A helical protein surface that mixes charged side chains with small hydrophobic patches poses an awkward problem: a binder must cover the greasy spots without burying charges that have no partner. Here that surface belongs to a MarR family DNA-binding transcriptional regulator from Maricaulaceae, and the binder is an antibody Fv. All structures and binding effects described here are computed, not measured.

Target sequence: MSRQDDVLIAVRRIVRAVDLHSKKLMKASGLTSSQRIVLQTLSQKGSVTPGVIAREVSLSQPTVTVILDRLEQRGLISRKRSQTDRRSVHIEICDAGRQSLADAPPALQSGFLKSFGELADWEQQMLIASLQRLAELMSAEDVDAAPILDVGDVRRTGAGESGSDPRV

Starting antibody: VH: QVQLQESGPGLVKPSQTLSLTCSFSGFSLSIDELGVGWIRQPSGKGLEWLAYIRILFPDEYNPSLKSRLTISKDTSKNQVSLKITSVTAADTAVYFCARILEGAFDYWGQGTLVTVSS VL: DIQMTQSTSSLSASVGDRVTITCRASQRIKNFLAWYQQKPGKAVKLLIYYASFLQSGVPSRFSGSGSGTDYTLTISSLQQEDFATYFCQQYYDDPFTFGQGTKLEIK

Folding the sequences together gives this model.
Amino acid sequence: MSRQDDVLIAVRRIVRAVDLHSKKLMKASGLTSSQRIVLQTLSQKGSVTPGVIAREVSLSQPTVTVILDRLEQRGLISRKRSQTDRRSVHIEICDAGRQSLADAPPALQSGFLKSFGELADWEQQMLIASLQRLAELMSAEDVDAAPILDVGDVRRTGAGESGSDPRV
Amino acid sequence: QVQLQESGPGLVKPSQTLSLTCSFSGFSLSIDELGVGWIRQPSGKGLEWLAYIRILFPDEYNPSLKSRLTISKDTSKNQVSLKITSVTAADTAVYFCARILEGAFDYWGQGTLVTVSS
Amino acid sequence: DIQMTQSTSSLSASVGDRVTITCRASQRIKNFLAWYQQKPGKAVKLLIYYASFLQSGVPSRFSGSGSGTDYTLTISSLQQEDFATYFCQQYYDDPFTFGQGTKLEIK
Repeated sequence: MSRQDDVLIAVRRIVRAVDLHSKKLMKASGLTSSQRIVLQTLSQKGSVTPGVIAREVSLSQPTVTVILDRLEQRGLISRKRSQTDRRSVHIEICDAGRQSLADAPPALQSGFLKSFGELADWEQQMLIASLQRLAELMSAEDVDAAPILDVGDVRRTGAGESGSDPRV
Repeated sequence: QVQLQESGPGLVKPSQTLSLTCSFSGFSLSIDELGVGWIRQPSGKGLEWLAYIRILFPDEYNPSLKSRLTISKDTSKNQVSLKITSVTAADTAVYFCARILEGAFDYWGQGTLVTVSS
Repeated sequence: DIQMTQSTSSLSASVGDRVTITCRASQRIKNFLAWYQQKPGKAVKLLIYYASFLQSGVPSRFSGSGSGTDYTLTISSLQQEDFATYFCQQYYDDPFTFGQGTKLEIK
């Protein structure tokens, strides 16, 4: 089996594992992975703008709008005009949204993050660099992607392009 | 503002390959919760799901047709294509493309009739 | 495969009537069910998803209910524009499957 085949098989296995977990989350909670991440962000941050949500979850604002529209239709969030700036709209999680989040199973990344955190620093950096380089080679750096494994952990560790501050 | 439109050959001879294109606007394939799928409806009959495609996660196919189906995308053109090989009269139907969100198809095209006839 | 059965293929009603259309799954689908409206010459329209949530832009006279294997679409006061064919769809497991449709006709 060629090295090219080894890489492609590894990528397909990773993508399939994430997809299967997303399907389990939907069946257990009625939430997609992106919906869960947005609800978690709102639960942690309170009333915020869609722009704040987009930055926190590393998605474009148009993508966040699709997610927010569906969450609002389900009554899991509400949109409210700002009392201090009537041109801005703030997003708040509703009680139903908090309940859906509480019913969700543990994120796939719980076990992964424990195992990843136990790796030596050089090995963590090697994995990050390899995956970033692979995404670049596959012309995938333009794809909107939340940290499907855990947005909260990404923010705490300061990982990614926007997280250069070690205190995040 | 979400719009989808199918284009196809209208008439295809048995044993040939049917190629369909879905052009869409008002959204892009930006997250794996969004996709574009194909559904068909033979005259006077029900709806049959064929396939859907997402930005990154694996394509999904109806298992009963999987050996004959190929779905693909061109994200720069906002297009999704479906090919069905070795068509027979049983493949005569109206073919729809639709946006899938969370497993439900929330916006549909008008459909395009494809007739398989010798 | 999960079979979706709409036992009534055609239903006659008058404007103002309360109409109920039923859909039965061959196994439990945990509310992963959608309802669609189809009119000749028009794009199919999503009405209800996850058994009971109303799609944006759909009139409030439409509602969905049910659980387990038995699901219903209700139109509380039928309007002239509601005469159409209605399909249910499960999205619990692949392949996604549809009911055969229920045509709602003017009496």

The prefixes H: and L: mark the antibody's heavy and light chains, each numbered sequentially, and residues without a prefix belong to the target. Each mutant is built on the running best, initially the starting antibody, and compared with it. Swaps carry forward only where stated.

## H:L34R + L:Y92F

H:Leu34 has no stable contact with the target, while L:Tyr92 rests against Lys27. Think of this pair as a large downgrade to predicted binding. The mutant cannot be placed reliably on the target, so contacts cannot tell us which swap is responsible.

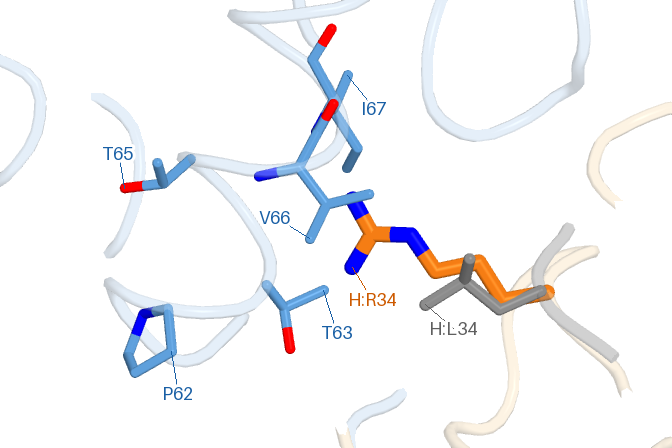
H:L34R is overlaid on the earlier pose near Pro62, Thr63 and Val66, with the old side chain gray, the new one orange and target residues blue. Each close-up shows one of several predicted models, with close polar atoms joined by dashes; some don't hold up in repeat predictions, and the text doesn't count them.

## H:R54N

H:Arg54 forms a salt bridge with Asp19, although it also lies near the positive Lys23. For H:R54N, predicted binding is far lower. No trustworthy bound structure emerges, but a shorter, neutral asparagine cannot make that bridge, which probably outweighs any relief from repulsion.

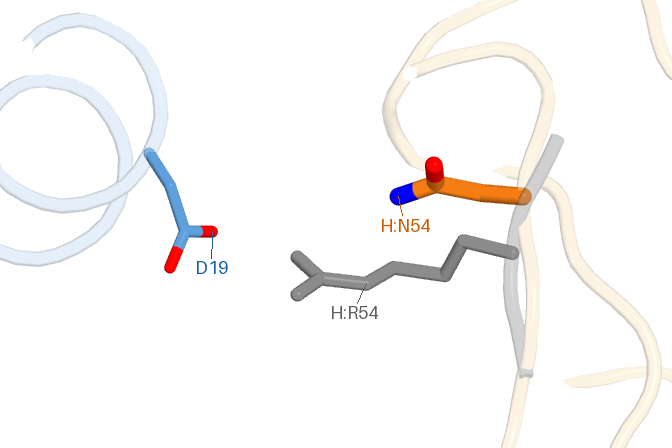
H:R54N is shown with Asp19.

## L:Y49R + L:F53L

The framework residue L:Tyr49 lies against Arg70 and Gln73 and hydrogen-bonds to the latter, while L:Phe53 leans on Arg74. This mutant is classed as affinity-reducing in the prediction. L:Arg49 keeps the hydrogen bond but brings positive charge beside Arg70, and L:Leu53 contacts Gln73 instead of Arg74. Repulsion and lost aromatic packing may both contribute.

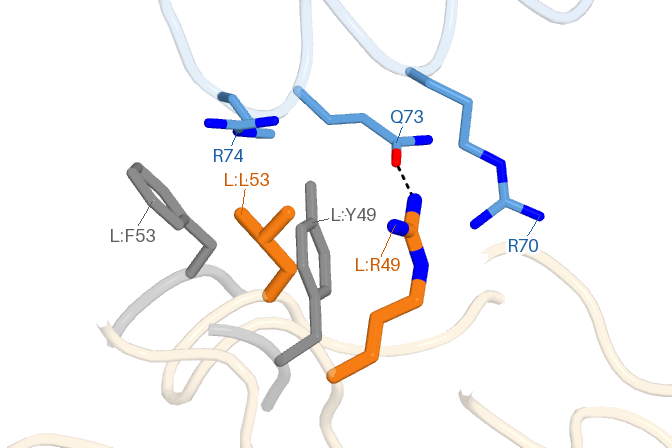
L:Y49R + L:F53L is shown with Arg70, Gln73 and Arg74.

## H:D32E

H:Asp32, in CDR-H1, makes no lasting target contact. Think of H:D32E as an upgrade to predicted binding, and carry it into the running best. Glutamate offers the same charge with one more methylene, apparently enough reach for its new hydrogen bond to Ser34. The antibody also shifts, pairing L:Asp94 with Lys23, so the benefit may not be purely local.

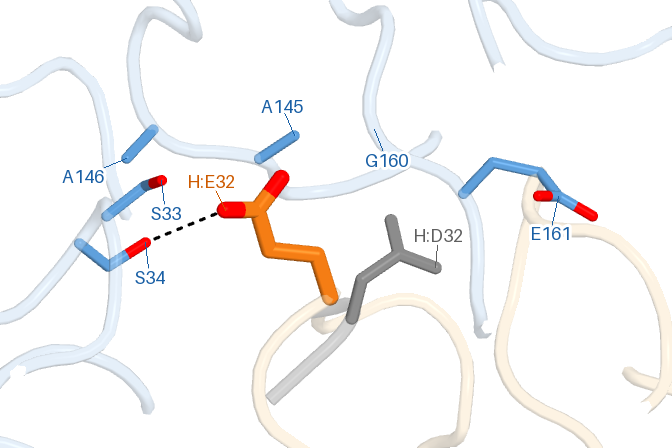
H:D32E is shown with Ser33 and Ser34.

## H:D59G + L:F53S

H:Asp59 only grazes Asp165 and Pro166, whereas L:Phe53 sits against Arg74. For this pair, modelled binding is lower. Glycine makes no stable contact, serine hardly reaches Arg74, and the bridge from L:Asp94 to Lys23 disappears. Losing the ring is a plausible cost, though glycine could also loosen CDR-H2.

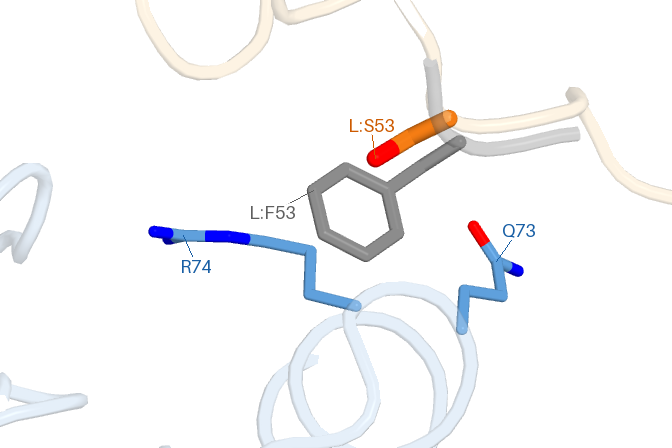
L:F53S is shown with Gln73 and Arg74.

## H:E32F + H:Y52M

H:Glu32 hydrogen-bonds to Ser34, and H:Tyr52 in CDR-H2 has no consistent target partner. The computed classification is strongly affinity-reducing. Phenylalanine's side chain cannot supply that hydrogen bond, but without a reliable bound structure the cause remains open.

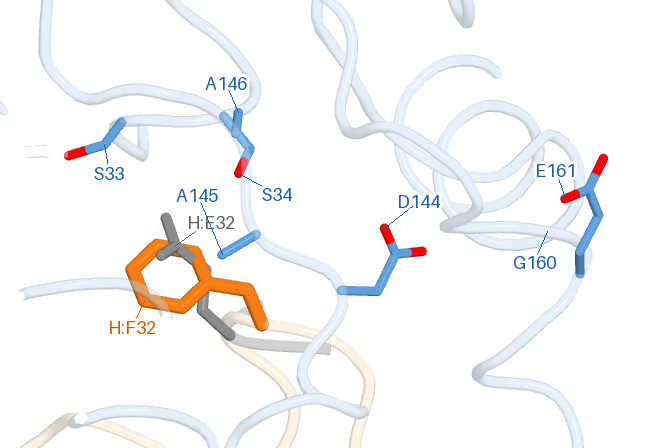
H:E32F is shown with Ser33 and Ser34.

## H:L56K

H:Leu56, in CDR-H2, touches Val143. Think of H:L56K as a neutral swap for predicted binding, which leaves the running best unchanged. Lysine finds no steady partner, suggesting that the Val143 contact is worth little.

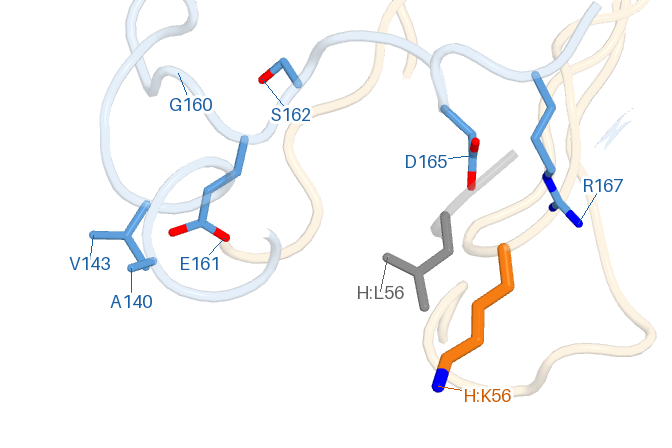
H:L56K is shown with Ala140 and Val143.

## H:P58D + L:F32L

H:Pro58 lies against Val15 and Asp165, while L:Phe32 in CDR-L1 covers Met26, Lys27 and Gly30. For this pair, predicted binding is higher, and both swaps join the running best. H:Asp58 sits at the edge of contact with Arg12 and Arg16, and the smaller L:Leu32 retains Met26 and Lys27. Charge attraction or an easier fit could help, but this mutant cannot separate them.

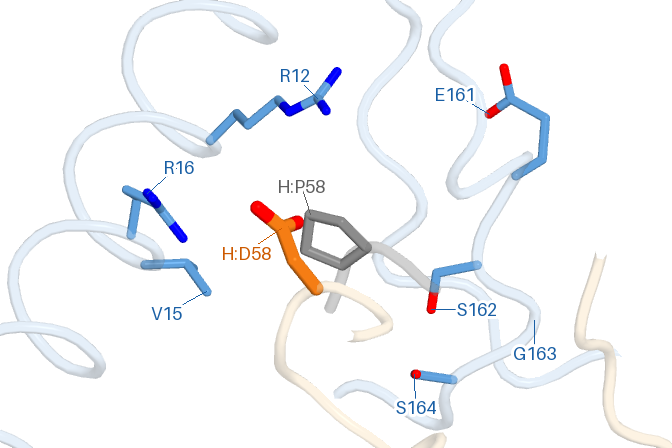
H:P58D is shown with Arg12, Val15 and Arg16.

## H:I55L + L:L32F

H:Ile55 has no stable target contact at this stage, and L:Leu32 touches Met26 and Lys27. The prediction classes this mutant as affinity-reducing. H:Leu55 gains no partner, and the restored phenylalanine contacts only Met26. This hints that leucine suits the light-chain site better, although the heavy-chain swap clouds the comparison.

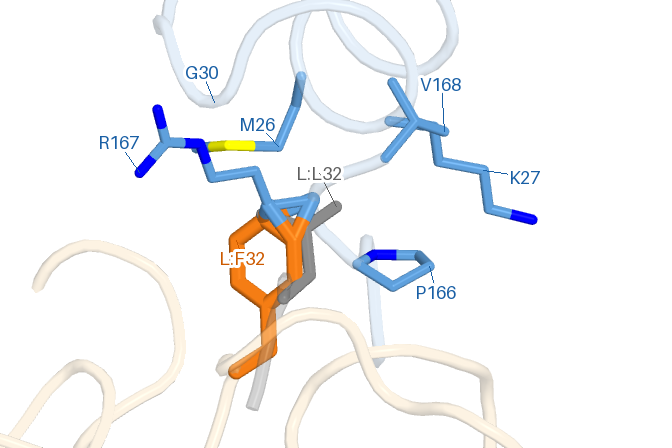
L:L32F is shown with Met26, Lys27 and Gly30.

## H:L34I + H:Y52W

H:Leu34 now rests on Val66, while H:Tyr52 just brushes Lys23. Think of these swaps as a downgrade to modelled binding. Isoleucine scarcely reaches Val66, tryptophan has no steady contact, and H:Ile31 loses Pro62 and Val66. Altered branching or added bulk may disturb how the loops sit.

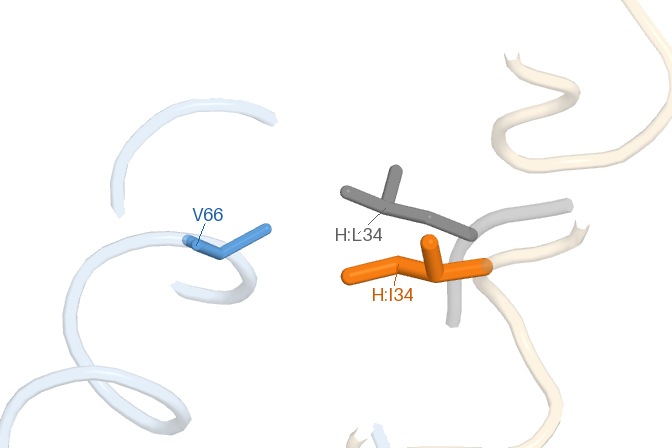
H:L34I is shown with Val66.

## L:Y49S

L:Tyr49 now spans Arg70 and Arg74 while hydrogen-bonding to Gln73. For L:Y49S, computed binding is much lower. Serine hydrogen-bonds to Arg70 but gives up the packing and the link to Gln73. A hydroxyl seems insufficient without the ring that positions it and covers the arginines.

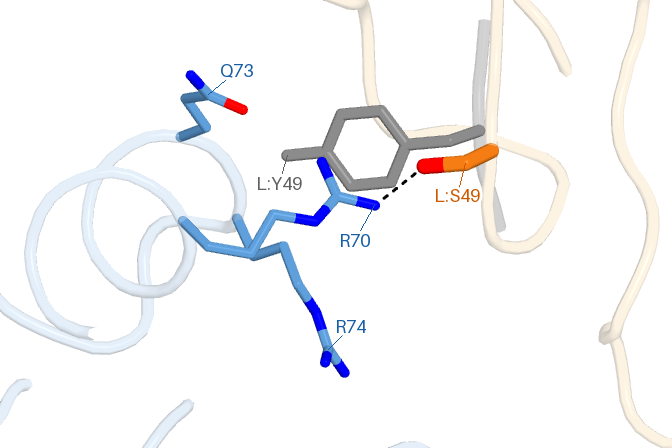
L:Y49S is shown with Arg70, Gln73 and Arg74.

## H:Y52E

H:Tyr52 makes only glancing contact with Lys23. This mutant's predicted class is strongly affinity-reducing. Glutamate forms no bridge to the lysine, and direct contacts do not explain so large a loss. The tyrosine may support the surrounding loops, which would fit the losses in mutants carrying methionine or tryptophan here.

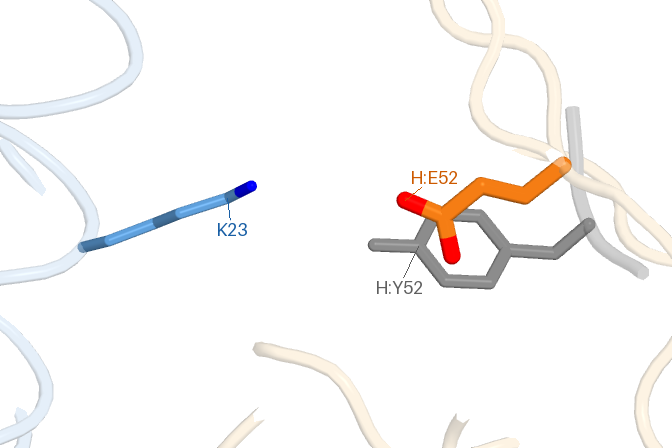
H:Y52E is shown with Lys23.

## H:L101I

H:Leu101, in CDR-H3, touches both Val66 and Arg70. Think of H:L101I as a downgrade to expected binding. Isoleucine keeps Arg70 but loses Val66. The two side chains are isomers, so the likely issue is shape: isoleucine branches closer to the backbone.

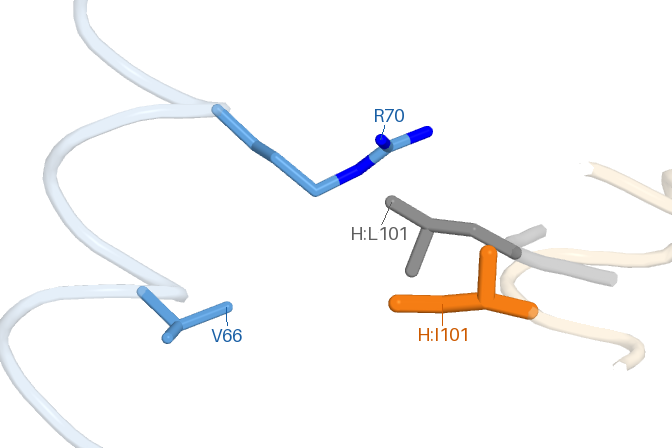
H:L101I is shown with Val66 and Arg70.

## H:I31E + L:Y50H

H:Ile31 covers Pro62, Thr63 and Val66, and L:Tyr50 lies against Gly30 and Arg74. For this pair, predicted binding is far lower. Glutamate holds none of those contacts, and histidine only skims Gly30 and Arg74. A charge facing a largely nonpolar patch and a smaller ring could each be costly.

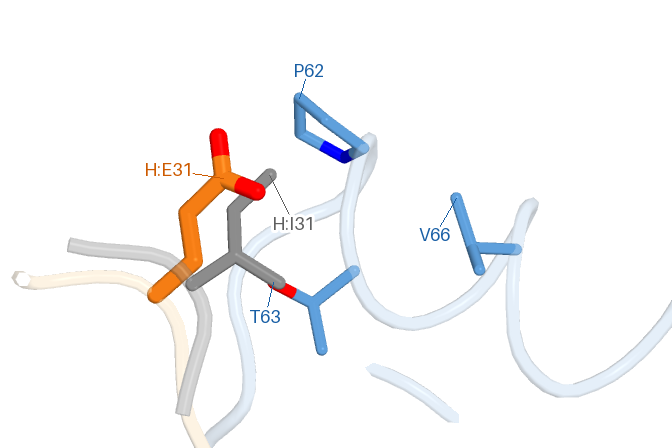
H:I31E is shown with Pro62, Thr63 and Val66.

## H:L101E

This swap puts an acid where H:Leu101 meets Val66 and Arg70. The modelled classification is affinity-reducing. Glutamate forms a salt bridge with Arg70 but loses Val66, as does H:Ile31. As with the isoleucine swap, uncovering Val66 is the likely penalty, and the new bridge does not appear to repay it.

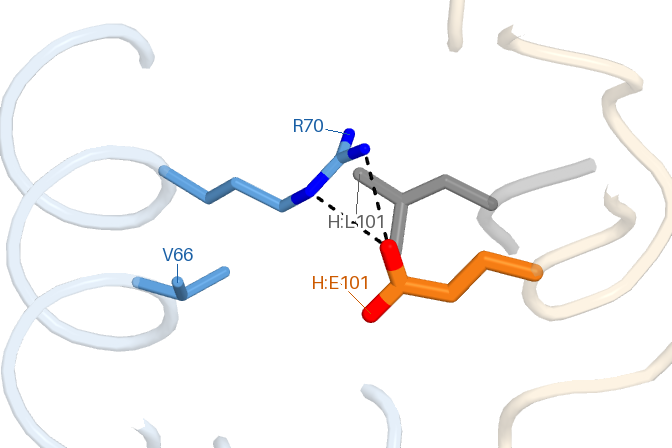
H:L101E is shown with Val66 and Arg70.

## H:G35A + H:A104S

Neither H:Gly35 in CDR-H1 nor H:Ala104 in CDR-H3 has a stable target contact. Think of the pair as an upgrade to predicted binding, with both swaps entering the running best. H:Ala35 still has no partner and H:Ser104 only grazes Arg70, so their own contacts explain little. An indirect effect on loop shape is possible, since H:Glu33 settles against Thr32 and L:Asp94 regains Lys23.

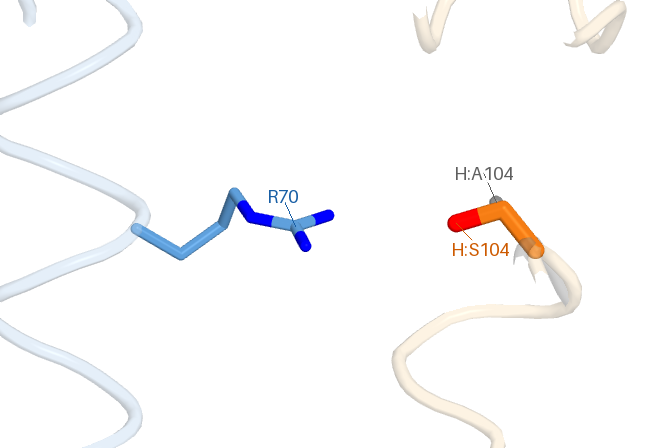
H:A104S is shown with Arg70.

## H:I55V + L:Y49D

H:Ile55 now touches Asp150, while L:Tyr49 still engages Arg70, Gln73 and Arg74. For these swaps, modelled binding is much lower. Valine loses Asp150, and aspartate trades the tyrosine's contacts for a salt bridge with Arg70. Either swap may contribute, but the earlier serine mutant points toward the missing tyrosine.

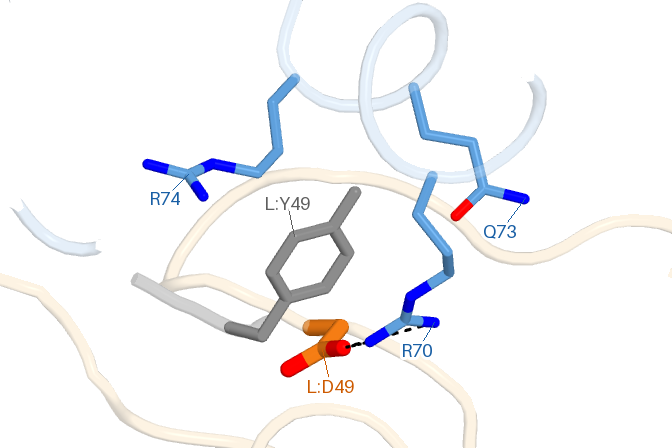
L:Y49D is shown with Arg70, Gln73 and Arg74.

## The resulting design

The overall best carries H:D32E + H:G35A + H:P58D + H:A104S + L:F32L. Its interface is modelled with confidence, and it is predicted to bind far better than the starting antibody.

Final sequence: VH: QVQLQESGPGLVKPSQTLSLTCSFSGFSLSIEELAVGWIRQPSGKGLEWLAYIRILFDDEYNPSLKSRLTISKDTSKNQVSLKITSVTAADTAVYFCARILEGSFDYWGQGTLVTVSS VL: DIQMTQSTSSLSASVGDRVTITCRASQRIKNLLAWYQQKPGKAVKLLIYYASFLQSGVPSRFSGSGSGTDYTLTISSLQQEDFATYFCQQYYDDPFTFGQGTKLEIK

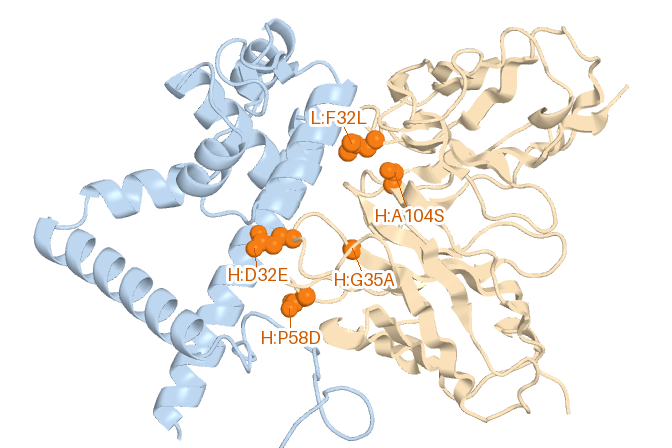
The final complex shows the target in pale blue and the antibody in pale orange, with side chains that differ from the start as orange spheres.

## What this target wants

The predictions favor aliphatic side chains of a particular shape around Val66, supplied by H:Ile31 and H:Leu101, and probably L:Leu32 against Met26. Along Arg70, Gln73 and Arg74 they favor aromatic rings, most clearly L:Tyr49, accompanied by L:Tyr50 and L:Phe53.

Matched charges complete the modelled interface. H:Arg54 pairs with Asp19, H:Asp58 with Arg12, H:Glu60 and L:Asp94 with Lys23, L:Asp93 with Lys27, and H:Glu102 with Arg70. The longer acid is preferred at H:Glu32, although in the final model its contact is a backbone hydrogen bond to Thr63.

The predictions argue against trading a well-fitted leucine or tyrosine for an acid simply because Arg70 is near, against removing the charge of H:Arg54, and probably against placing positive charge beside Arg70. They also favor keeping H:Tyr52 and the pair H:Ala35 and H:Ser104, which seem to matter despite having little or no contact with the target.